User: How can an antibody grip a surface that mixes exposed carboxylates, which are costly to strip of water, with hydrophobic side chains? The target is a barstar family protein from Burkholderia.

Target: MTKVFVDTTKIADWPSFHRVFSQIFGFPAFYGNNMAALVDCLSYLDEPEAAMTSLHVKPGETLAIQLGAVVSFRRRCPELFVTCPQQTGPVRT

Starting antibody Fv: VH: QVQLVQSGAEVKKPGSSVKVSCKASGGTLRRSVVIWVRQAPGQGLEWMGRIHPIYDFANYAQKFQGRVTITADKSTTTAYMELSSLRSEDTAVYYCARTRRGLNPRIPGDWGQGTLVTVSS VL: DIQMTQSPSTLSASVGDRVTITCRASQSISDALAWYQQKPGKAPKLLIYKASTLLSGVPSRFSGSGSGTEFTLTISSLQPDDFATYYCQQYYSTSLTFGQGTKLEIK

A model of the two together, with the target as the first chain:
């Protein structure tokens, strides 16, 4: 399973949340900085031809998103923590 | 190949709600985005909202925010659009559509047959 | 929201004519534009995406061009089957919008 680490110490608000995710996944410059744009991009990690990200996975592969410093992040930013995705692509058990 | 089959026409009273279904025949919606678009008689196409079924994430057009709810079932074979507090100007054909893999998640690629909803006293 | 304005609203033409329909965006949308054909009583049908990419199975007499704010759909030799209403749609934003439509009537 492919894993990506998110340094949550760099996230304090919605702008920094989108900036960190955009940098990790390589979202396009016109990325709209909203949850719909995030979900669109993350749902296309296995579609490199769509140019929604620079980080890719194999077709049908699930990506695990690991949050660093999660206890502190949850305390500082409870809304962002609840919203933050922890995996992408098809659900796997 | 995947056909989208919508529920039948409905006649509704002002103030009520309608829930239109959209079922994938011969496949699932799990790797698609389902997009809902309506068309009032003699008018153009109007986007209402869309859902990523696998993420259970929907976003809505500003005009319908608060009145529309878009969902999908657990098996991700059927999506639903519910519009509440109906008015006469909500009389329209309601379409579901899905995106195709290889295209953008914001492009309605395959369309259902449409569902006429008539709102009258 | 990004507003999409089509012109003309109605276009009358004869079989064999070259016709052009235009679509203007209220802001740059790069090449994130799709074109649809809708016949009376039918659902819309996707023809073109990314401004100029023809969907498989769409006749080659259809073509699209443009980027930024101005886009065109061209039918090089109009056929009877092309009588329909045409819509452009931007997908640059997650808030999708359509043009108001252009009705193509065949004389």
């Amino acid at each position: 399973m492919t894993k990506v680490f998110v340094d949550t110490t760099k996230i304090a608000d919605w702008p920094s949340f989108h900036r960190v995710f955009s940098q990790i996944f390589g979202f396009p410059a016109f990325y709209g900085n909203n949850m719909a744009a995030l979900v669109d991009c993350l749902s296309y990690l296995d579609e490199p031809e769509a140019a929604m990200t620079s980080l890719h996975v194999k077709p049908g592969e699930t990506l695990a998103i690991q949050l660093g410093a999660v206890v502190s992040f949850r305390r500082r930013c409870p809304e962002l923590f609840v919203t933050c995705p922890q995996q992408t692509g098809p659900v796997r058990t | 190949q995947v056909q989208l089959v919508q529920s039948g026409a409905e006649v509704k009273k002002p103030g009520s709600s309608v829930k239109v279904s959209c079922k994938a025949s011969g496949g699932t919606l799990r790797r698609s985005v389902v997009i809902w678009v309506r068309q009032a008689p003699g008018q153009g196409l109007e986007w209402m909202g869309r859902i990523h079924p696998i993420y259970d994430f929907a976003n809505y057009a500003q005009k319908f925010q608060g009145r529309v709810t878009i969902t999908a079932d657990k098996s991700t074979t059927t999506a639903y659009m519910e519009l509440s507090s109906l008015r006469s100007e909500d009389t329209a054909v309601y379409y579901c559509a899905r995106t195709r893999r290889g295209l953008n998640p914001r492009i309605p690629g395959d369309w259902g047959q449409g569902t006429l909803v008539t709102v009258s006293s | 929201d990004i507003q999409m304005t089509q012109s003309p609203s109605t276009l009358s033409a004869s079989v064999g004519d070259r016709v052009t329909i235009t679509c203007r965006a209220s802001q740059s949308i790069s090449d994130a534009l799709a074109w649809y054909q809708q016949k009376p009583g039918k659902a819309p049908k996707l023809l073109i995406y990314k401004a100029s990419t023809l969907l498989s199975g769409v006749p080659s007499r259809f073509s699209g061009s443009g980027s930024g704010t101005e886009f065109t759909l061209t039918i090089s030799s109009l056929q009877p089957d092309d009588f329909a209403t045409y819509y452009c749609q931007q997908y640059y934003s997650t808030s999708l919008t359509f043009g108001q439509g252009t009705k193509l009537e065949i004389k």

Advisor: It needs polar partners for the charges it covers and a close fit against the nonpolar parts. All structures and binding changes here are computed predictions, with no measurement to confirm them. H: and L: mark the antibody's heavy and light chains, each numbered sequentially, and unprefixed residues belong to the target.

User: What happens with glutamine in place of H:Asn59 and isoleucine in place of H:Arg106? The asparagine rests on Ala36, and the arginine forms a salt bridge with Asp40.

Advisor: The mutant ranks far lower than the start and has no reliable pose. Isoleucine cannot pair with a carboxylate, a likely cause, though the glutamine may contribute.

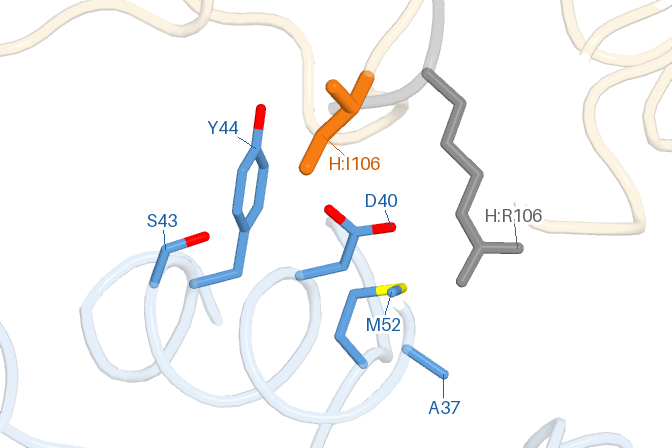
Isoleucine in place of H:Arg106 near Asp40, overlaid on the earlier pose, with the old side chain gray, the new one orange and target residues blue. Throughout, dashed lines are the polar contacts of just the one model drawn; the description keeps to bonds found in a majority of the models.

User: And asparagine in place of H:Arg31, with phenylalanine in place of H:Tyr55? The arginine has no stable contact; the tyrosine lies against Val39 and Ser43 and hydrogen-bonds to the Gly89 backbone.

Advisor: The pair is predicted to be harmless, with no gain, so the start stays. H:Asn31 grazes Arg92 and Thr93, while H:Phe55 meets Val39, Leu42, Ser43 and Thr88. The ring appears to matter more than its hydroxyl.

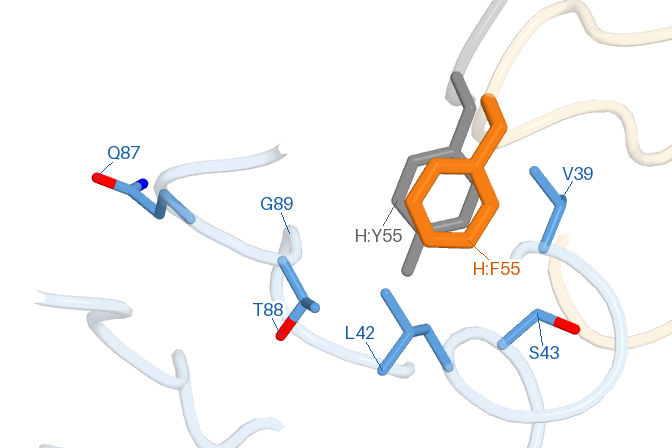
Phenylalanine in place of H:Tyr55, with Val39, Leu42, Ser43 and Thr88.

User: Suppose asparagine in place of H:Arg31 comes with histidine in place of H:Arg101, which forms salt bridges with Asp46 and Glu47.

Advisor: That ranks lower, and its placement is uncertain. The asparagine is tolerated in the previous mutant, so suspicion falls on histidine, which is shorter than arginine and mostly uncharged.

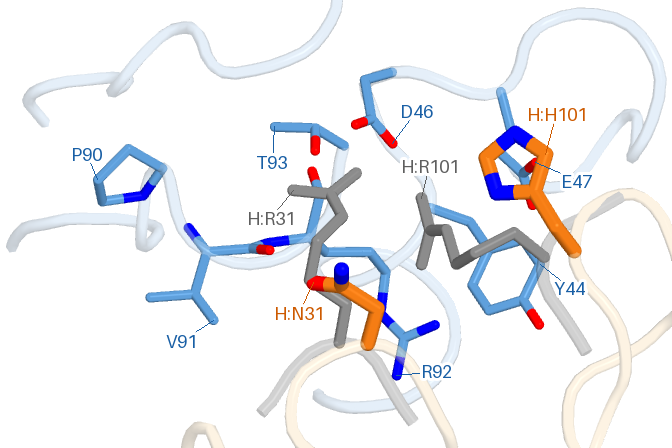
Asparagine in place of H:Arg31 and histidine in place of H:Arg101, with Asp46, Glu47 and Arg92.

User: What about phenylalanine in place of H:Tyr55, the ring beside Val39 and Ser43, with leucine in place of L:Ala32, which makes no lasting contact?

Advisor: This comes out ahead in the prediction and becomes the best design so far, so both mutations carry forward. H:Phe55 keeps its contacts with Val39 and Ser43, L:Leu32 reaches Phe30, and H:Arg31 gains a salt bridge with Glu47. Covering an aromatic ring with leucine plausibly helps, although neither mutation is tested alone.

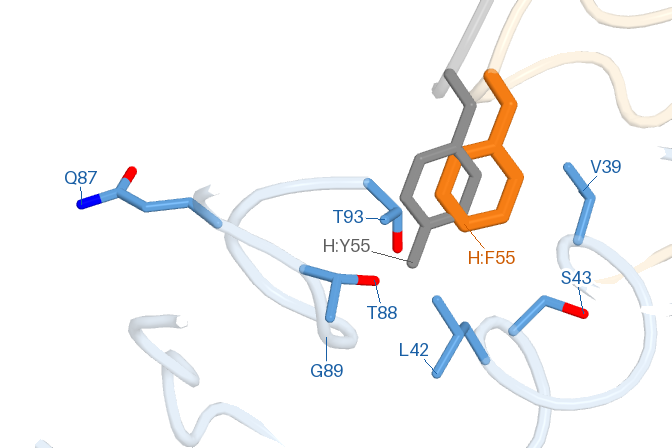
Phenylalanine in place of H:Tyr55, with Val39, Ser43 and Gly89.

User: How about tyrosine in place of both H:Asp56 and H:Phe57? The aspartate has no regular partner, and the phenylalanine covers Met35, Ala36 and Val39.

Advisor: It ranks level with the best design so far and is not kept. H:Tyr56 finds no partner either. H:Tyr57 preserves the packing and hydrogen-bonds to the Ala36 backbone, perhaps merely replacing a bond to water.

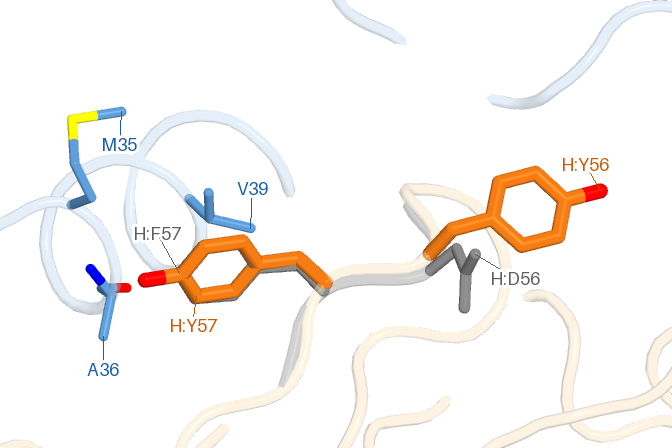
Tyrosine in place of H:Phe57 and H:Asp56, with Met35, Ala36 and Val39.

User: Take isoleucine in place of H:Arg50 and methionine in place of L:Thr94. The arginine pairs with Asp40; the threonine hydrogen-bonds to Asn34 and touches Ala36 and Ala37.

Advisor: Together they are predicted to destabilize the complex greatly, and no dependable pose emerges. Each removes a polar partner, so either could be responsible.

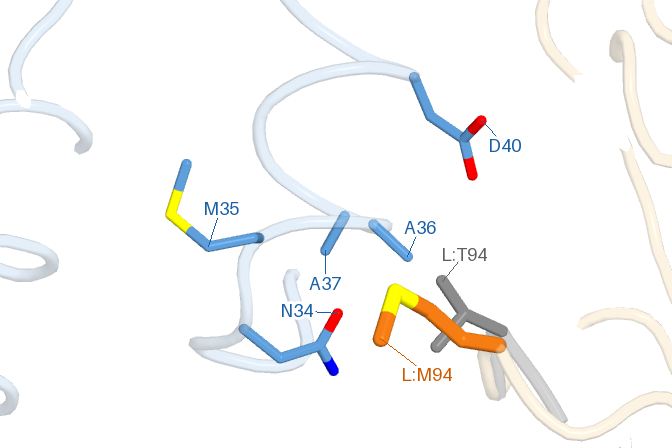
Methionine in place of L:Thr94, overlaid on the earlier pose near Asn34, Ala36 and Ala37.

User: What of aspartate in place of H:Gly102, which brushes Glu47, and tyrosine in place of L:Leu32, which sits against Phe30?

Advisor: The ranking hardly moves, so neither is adopted. H:Asp102 makes no steady contact, L:Tyr32 still meets Phe30, and the H:Arg101 backbone gains a hydrogen bond to Tyr44. Phe30 seems to accept an aromatic neighbor as well as an aliphatic one.

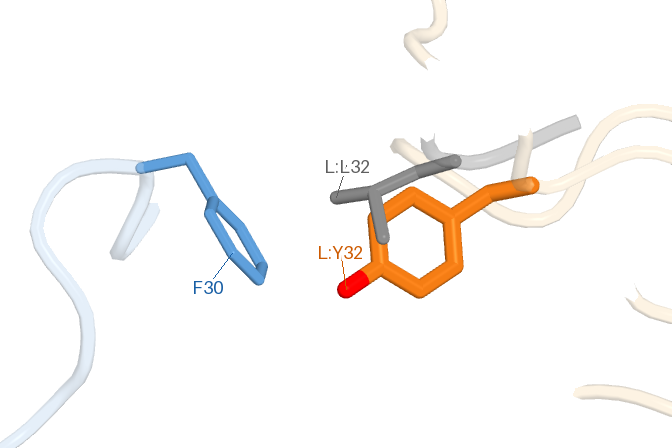
Tyrosine in place of L:Leu32, with Phe30.

User: And glutamine in place of H:Arg50, a partner of Asp40, with valine in place of L:Tyr92, which leans on Phe30?

Advisor: The mutant comes out far behind in the prediction, without a trustworthy pose. Glutamine lacks the charge and valine has less reach than tyrosine, so both contacts may suffer.

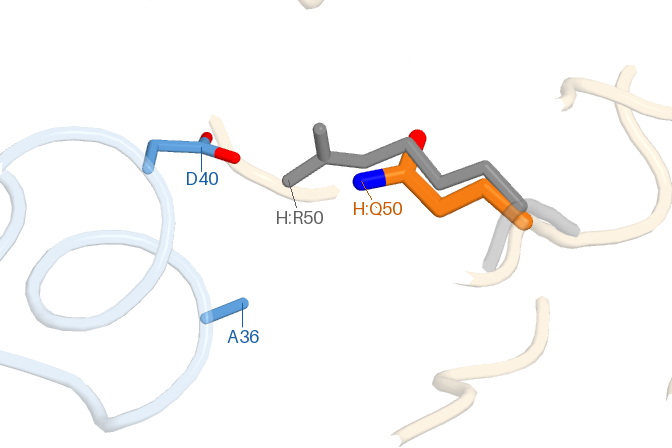
Glutamine in place of H:Arg50, overlaid on the earlier pose near Ala36 and Asp40.

User: Consider glutamine in place of H:Arg30 and phenylalanine in place of H:Pro105. The arginine has no consistent contact, while the proline nestles against Asp40, Tyr44 and Met52.

Advisor: These are predicted to be very harmful, and the pose is unresolved. Losing proline is the likelier cause, since its compact ring restrains the loop and phenylalanine may not fit the same space.

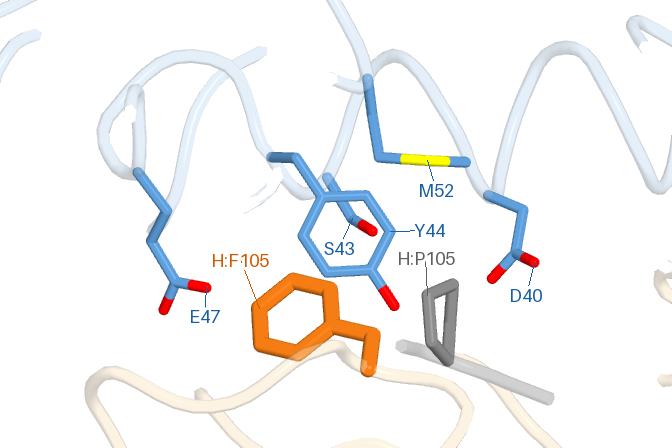
Phenylalanine in place of H:Pro105, with Asp40, Tyr44 and Met52.

User: What about leucine in place of H:Arg106 and phenylalanine in place of L:Leu32? The old residues contact Asp40 and Phe30, respectively.

Advisor: It ranks much lower, with no convincing placement. Tyrosine is tolerated at L:32, which points toward the lost salt bridge, as does the earlier isoleucine at H:106.

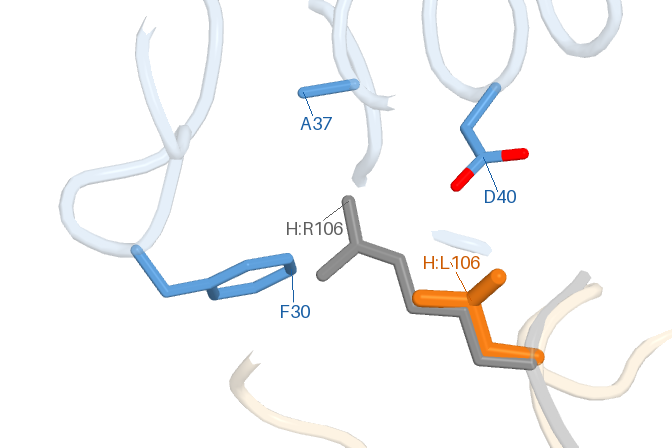
Leucine in place of H:Arg106, overlaid on the earlier pose near Phe30, Ala37 and Asp40.

User: Suppose there is leucine in place of H:Arg100, which skims Tyr44, and glycine in place of H:Arg101, now salt-bridged to Glu47.

Advisor: The prediction puts this far behind. Neither new residue holds a contact with the target. Removing positive charge beside an acidic loop probably hurts, and glycine may also loosen the antibody's loop.

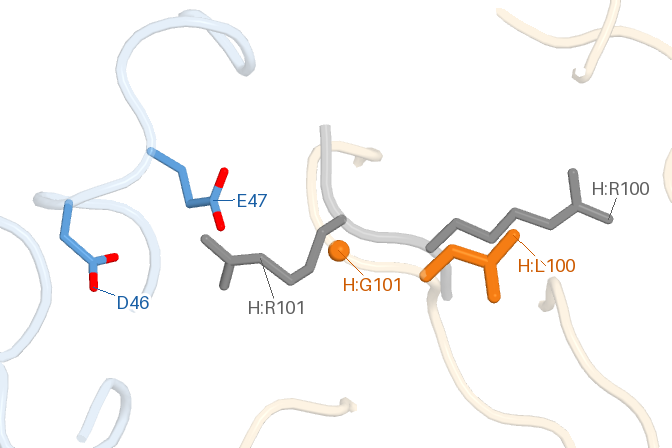
Glycine in place of H:Arg101 and leucine in place of H:Arg100, with Asp46 and Glu47.

User: And phenylalanine in place of H:His52, with alanine in place of L:Tyr92? The histidine touches Val39 and hydrogen-bonds to Asp40; the tyrosine contacts Phe30.

Advisor: A large destabilization of the complex is predicted, and the pose is unreliable. Phenylalanine cannot supply that hydrogen bond, and alanine offers Phe30 little surface, so the blame cannot be divided.

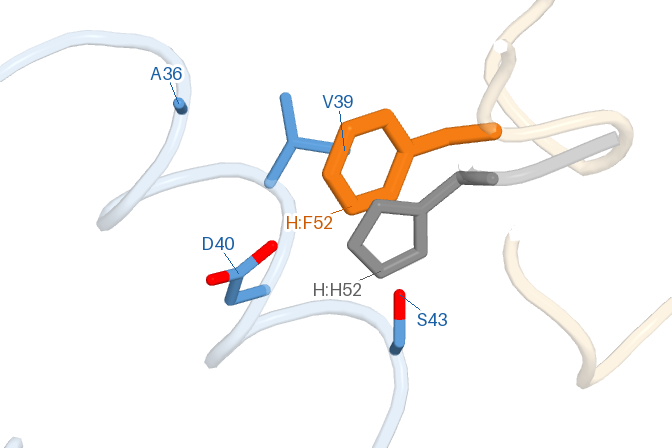
Phenylalanine in place of H:His52, with Val39, Asp40 and Ser43.

User: How does lysine in place of H:Arg30 fare with isoleucine in place of L:Leu32? The arginine lacks a steady partner, and the leucine touches Phe30.

Advisor: They are predicted to be harmless but no better, and are left behind. H:Lys30 is likewise unpaired and L:Ile32 still reaches Phe30, suggesting that the exact shape there matters little.

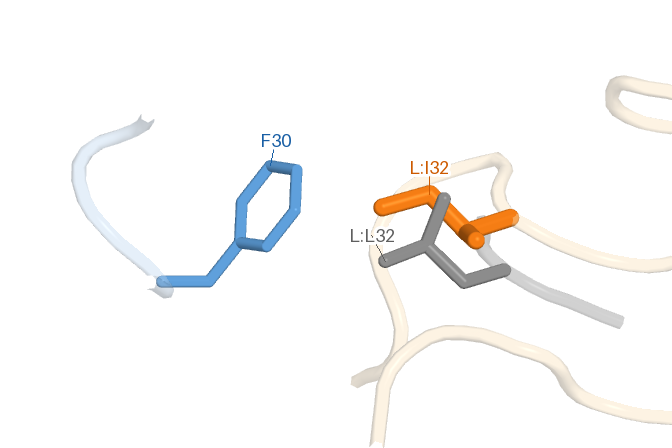
Isoleucine in place of L:Leu32, with Phe30.

User: What about tyrosine in place of H:Phe57, over Met35, Ala36 and Val39, plus arginine in place of H:Thr99, which only just reaches Tyr44?

Advisor: It ranks about the same, so the best design so far stands. H:Tyr57 again bonds to the Ala36 backbone, and H:Arg99 lies against Tyr44 and pairs with Glu47. Hydrogen bonds also appear from the H:Arg31 backbone to Tyr44 and from H:His52 to Ser43. The contacts do not explain the absence of a gain.

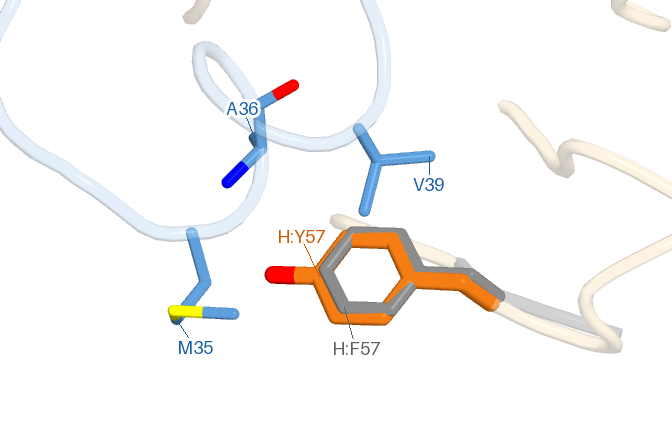
Tyrosine in place of H:Phe57, with Met35, Ala36 and Val39.

User: Take tryptophan in place of H:Arg50, which pairs with Asp40, and valine in place of H:Ile54, in faint contact with Thr93.

Advisor: This ranks far lower and settles into no clear pose. The valine trims only a marginal contact, so a bulky, neutral ring facing Asp40 is the more probable cause.

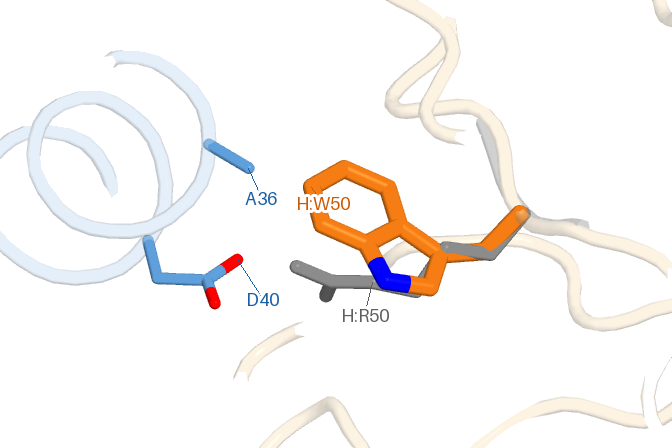
Tryptophan in place of H:Arg50, overlaid on the earlier pose near Ala36 and Asp40.

User: And isoleucine in place of H:Arg31, with tyrosine in place of H:Arg50? The first arginine now pairs with Asp46 and Glu47, the second with Asp40.

Advisor: The combination is predicted to be severely harmful, leaving the pose in doubt. Both acidic patches lose a counter-charge, and either loss could contribute.

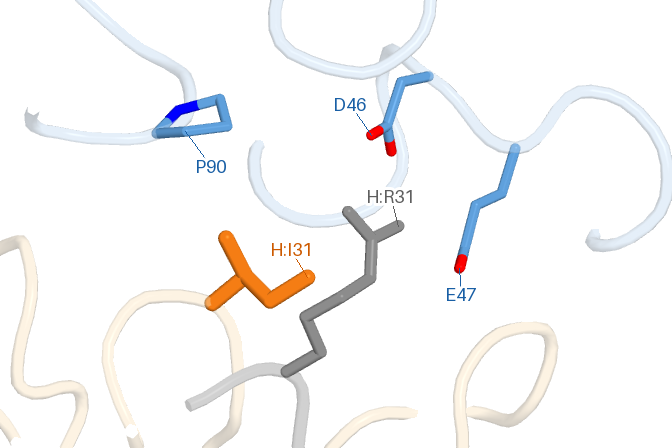
Isoleucine in place of H:Arg31, with Asp46, Glu47 and Pro90.

User: What happens with asparagine in place of H:Thr99 and isoleucine in place of H:Leu103? The old residues lightly touch Tyr44 and Ala50, respectively.

Advisor: The pair is predicted to stabilize the complex, and both mutations join the best design so far. H:Asn99 hydrogen-bonds to Tyr44, as does the H:Arg101 backbone, while H:Ile103 only grazes Ala50. The asparagine's bond is a plausible reason, since the backbone bond appears earlier without a gain, but the isoleucine may help too.

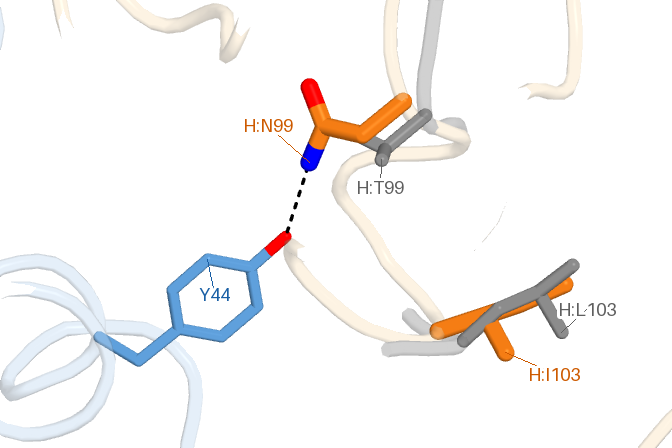
Isoleucine in place of H:Leu103 and asparagine in place of H:Thr99, with Tyr44.

User: How about tyrosine in place of H:Arg50, salt-bridged to Asp40, with phenylalanine in place of H:Arg100, at the edge of Tyr44?

Advisor: It comes out far behind in the prediction. H:Tyr50 touches and hydrogen-bonds to Asp40, but H:His52 loses its packing there, and H:Phe100 has no stable contact. A neutral hydrogen bond seems a poor substitute for the salt bridge, though the change at H:100 may share the blame.

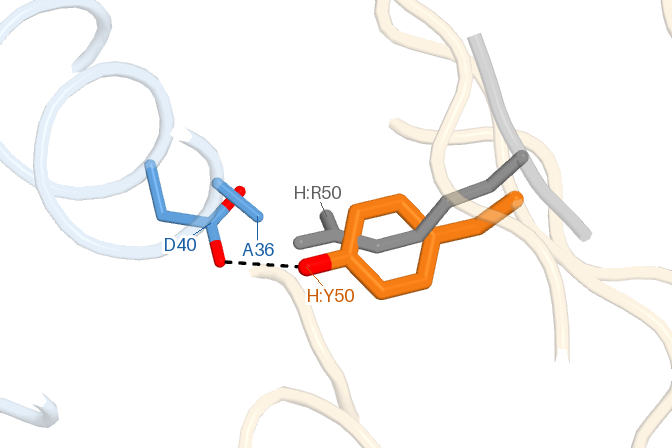
Tyrosine in place of H:Arg50, with Ala36 and Asp40.

User: Which design is best overall, and what does this target want?

Advisor: The best carries H:Phe55, H:Asn99, H:Ile103 and L:Leu32. It ranks far higher than the start, with moderate confidence in its predicted interface.

Final sequence: VH: QVQLVQSGAEVKKPGSSVKVSCKASGGTLRRSVVIWVRQAPGQGLEWMGRIHPIFDFANYAQKFQGRVTITADKSTTTAYMELSSLRSEDTAVYYCARNRRGINPRIPGDWGQGTLVTVSS VL: DIQMTQSPSTLSASVGDRVTITCRASQSISDLLAWYQQKPGKAPKLLIYKASTLLSGVPSRFSGSGSGTEFTLTISSLQPDDFATYYCQQYYSTSLTFGQGTKLEIK

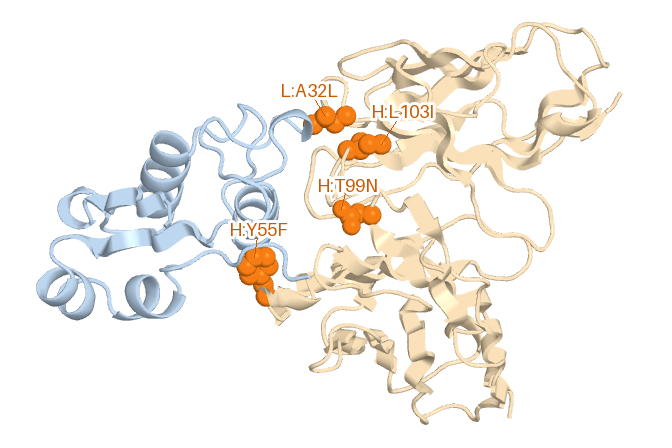
The whole final complex, with the target pale blue, the antibody pale orange and side chains that differ from the start as orange spheres.

The predictions favor positive charge facing the target's acids: H:Arg50 and H:Arg106 at Asp40, supported by a hydrogen bond from H:His52, and H:Arg101 with H:Arg31 at Asp46 and Glu47. Every mutant that replaces H:Arg50, H:Arg101 or H:Arg106 ranks lower, although each carries a second mutation.

Around those charges, they favor aromatic rings at H:55 and H:57 over Val39 and its neighbors, compact H:Pro105 against Tyr44 and Met52, and a small polar partner for Tyr44 at H:99. Phe30 suits L:Tyr92 together with leucine, isoleucine or tyrosine at L:32, while L:Thr94 supplies a hydrogen bond to Asn34.

The changes to avoid, as far as paired mutations can show, are neutral replacements for the arginines at Asp40, loss of H:Arg101 or H:His52, bulk at H:105 and a small side chain at L:92. Extra contacts alone do not guarantee stronger predicted binding.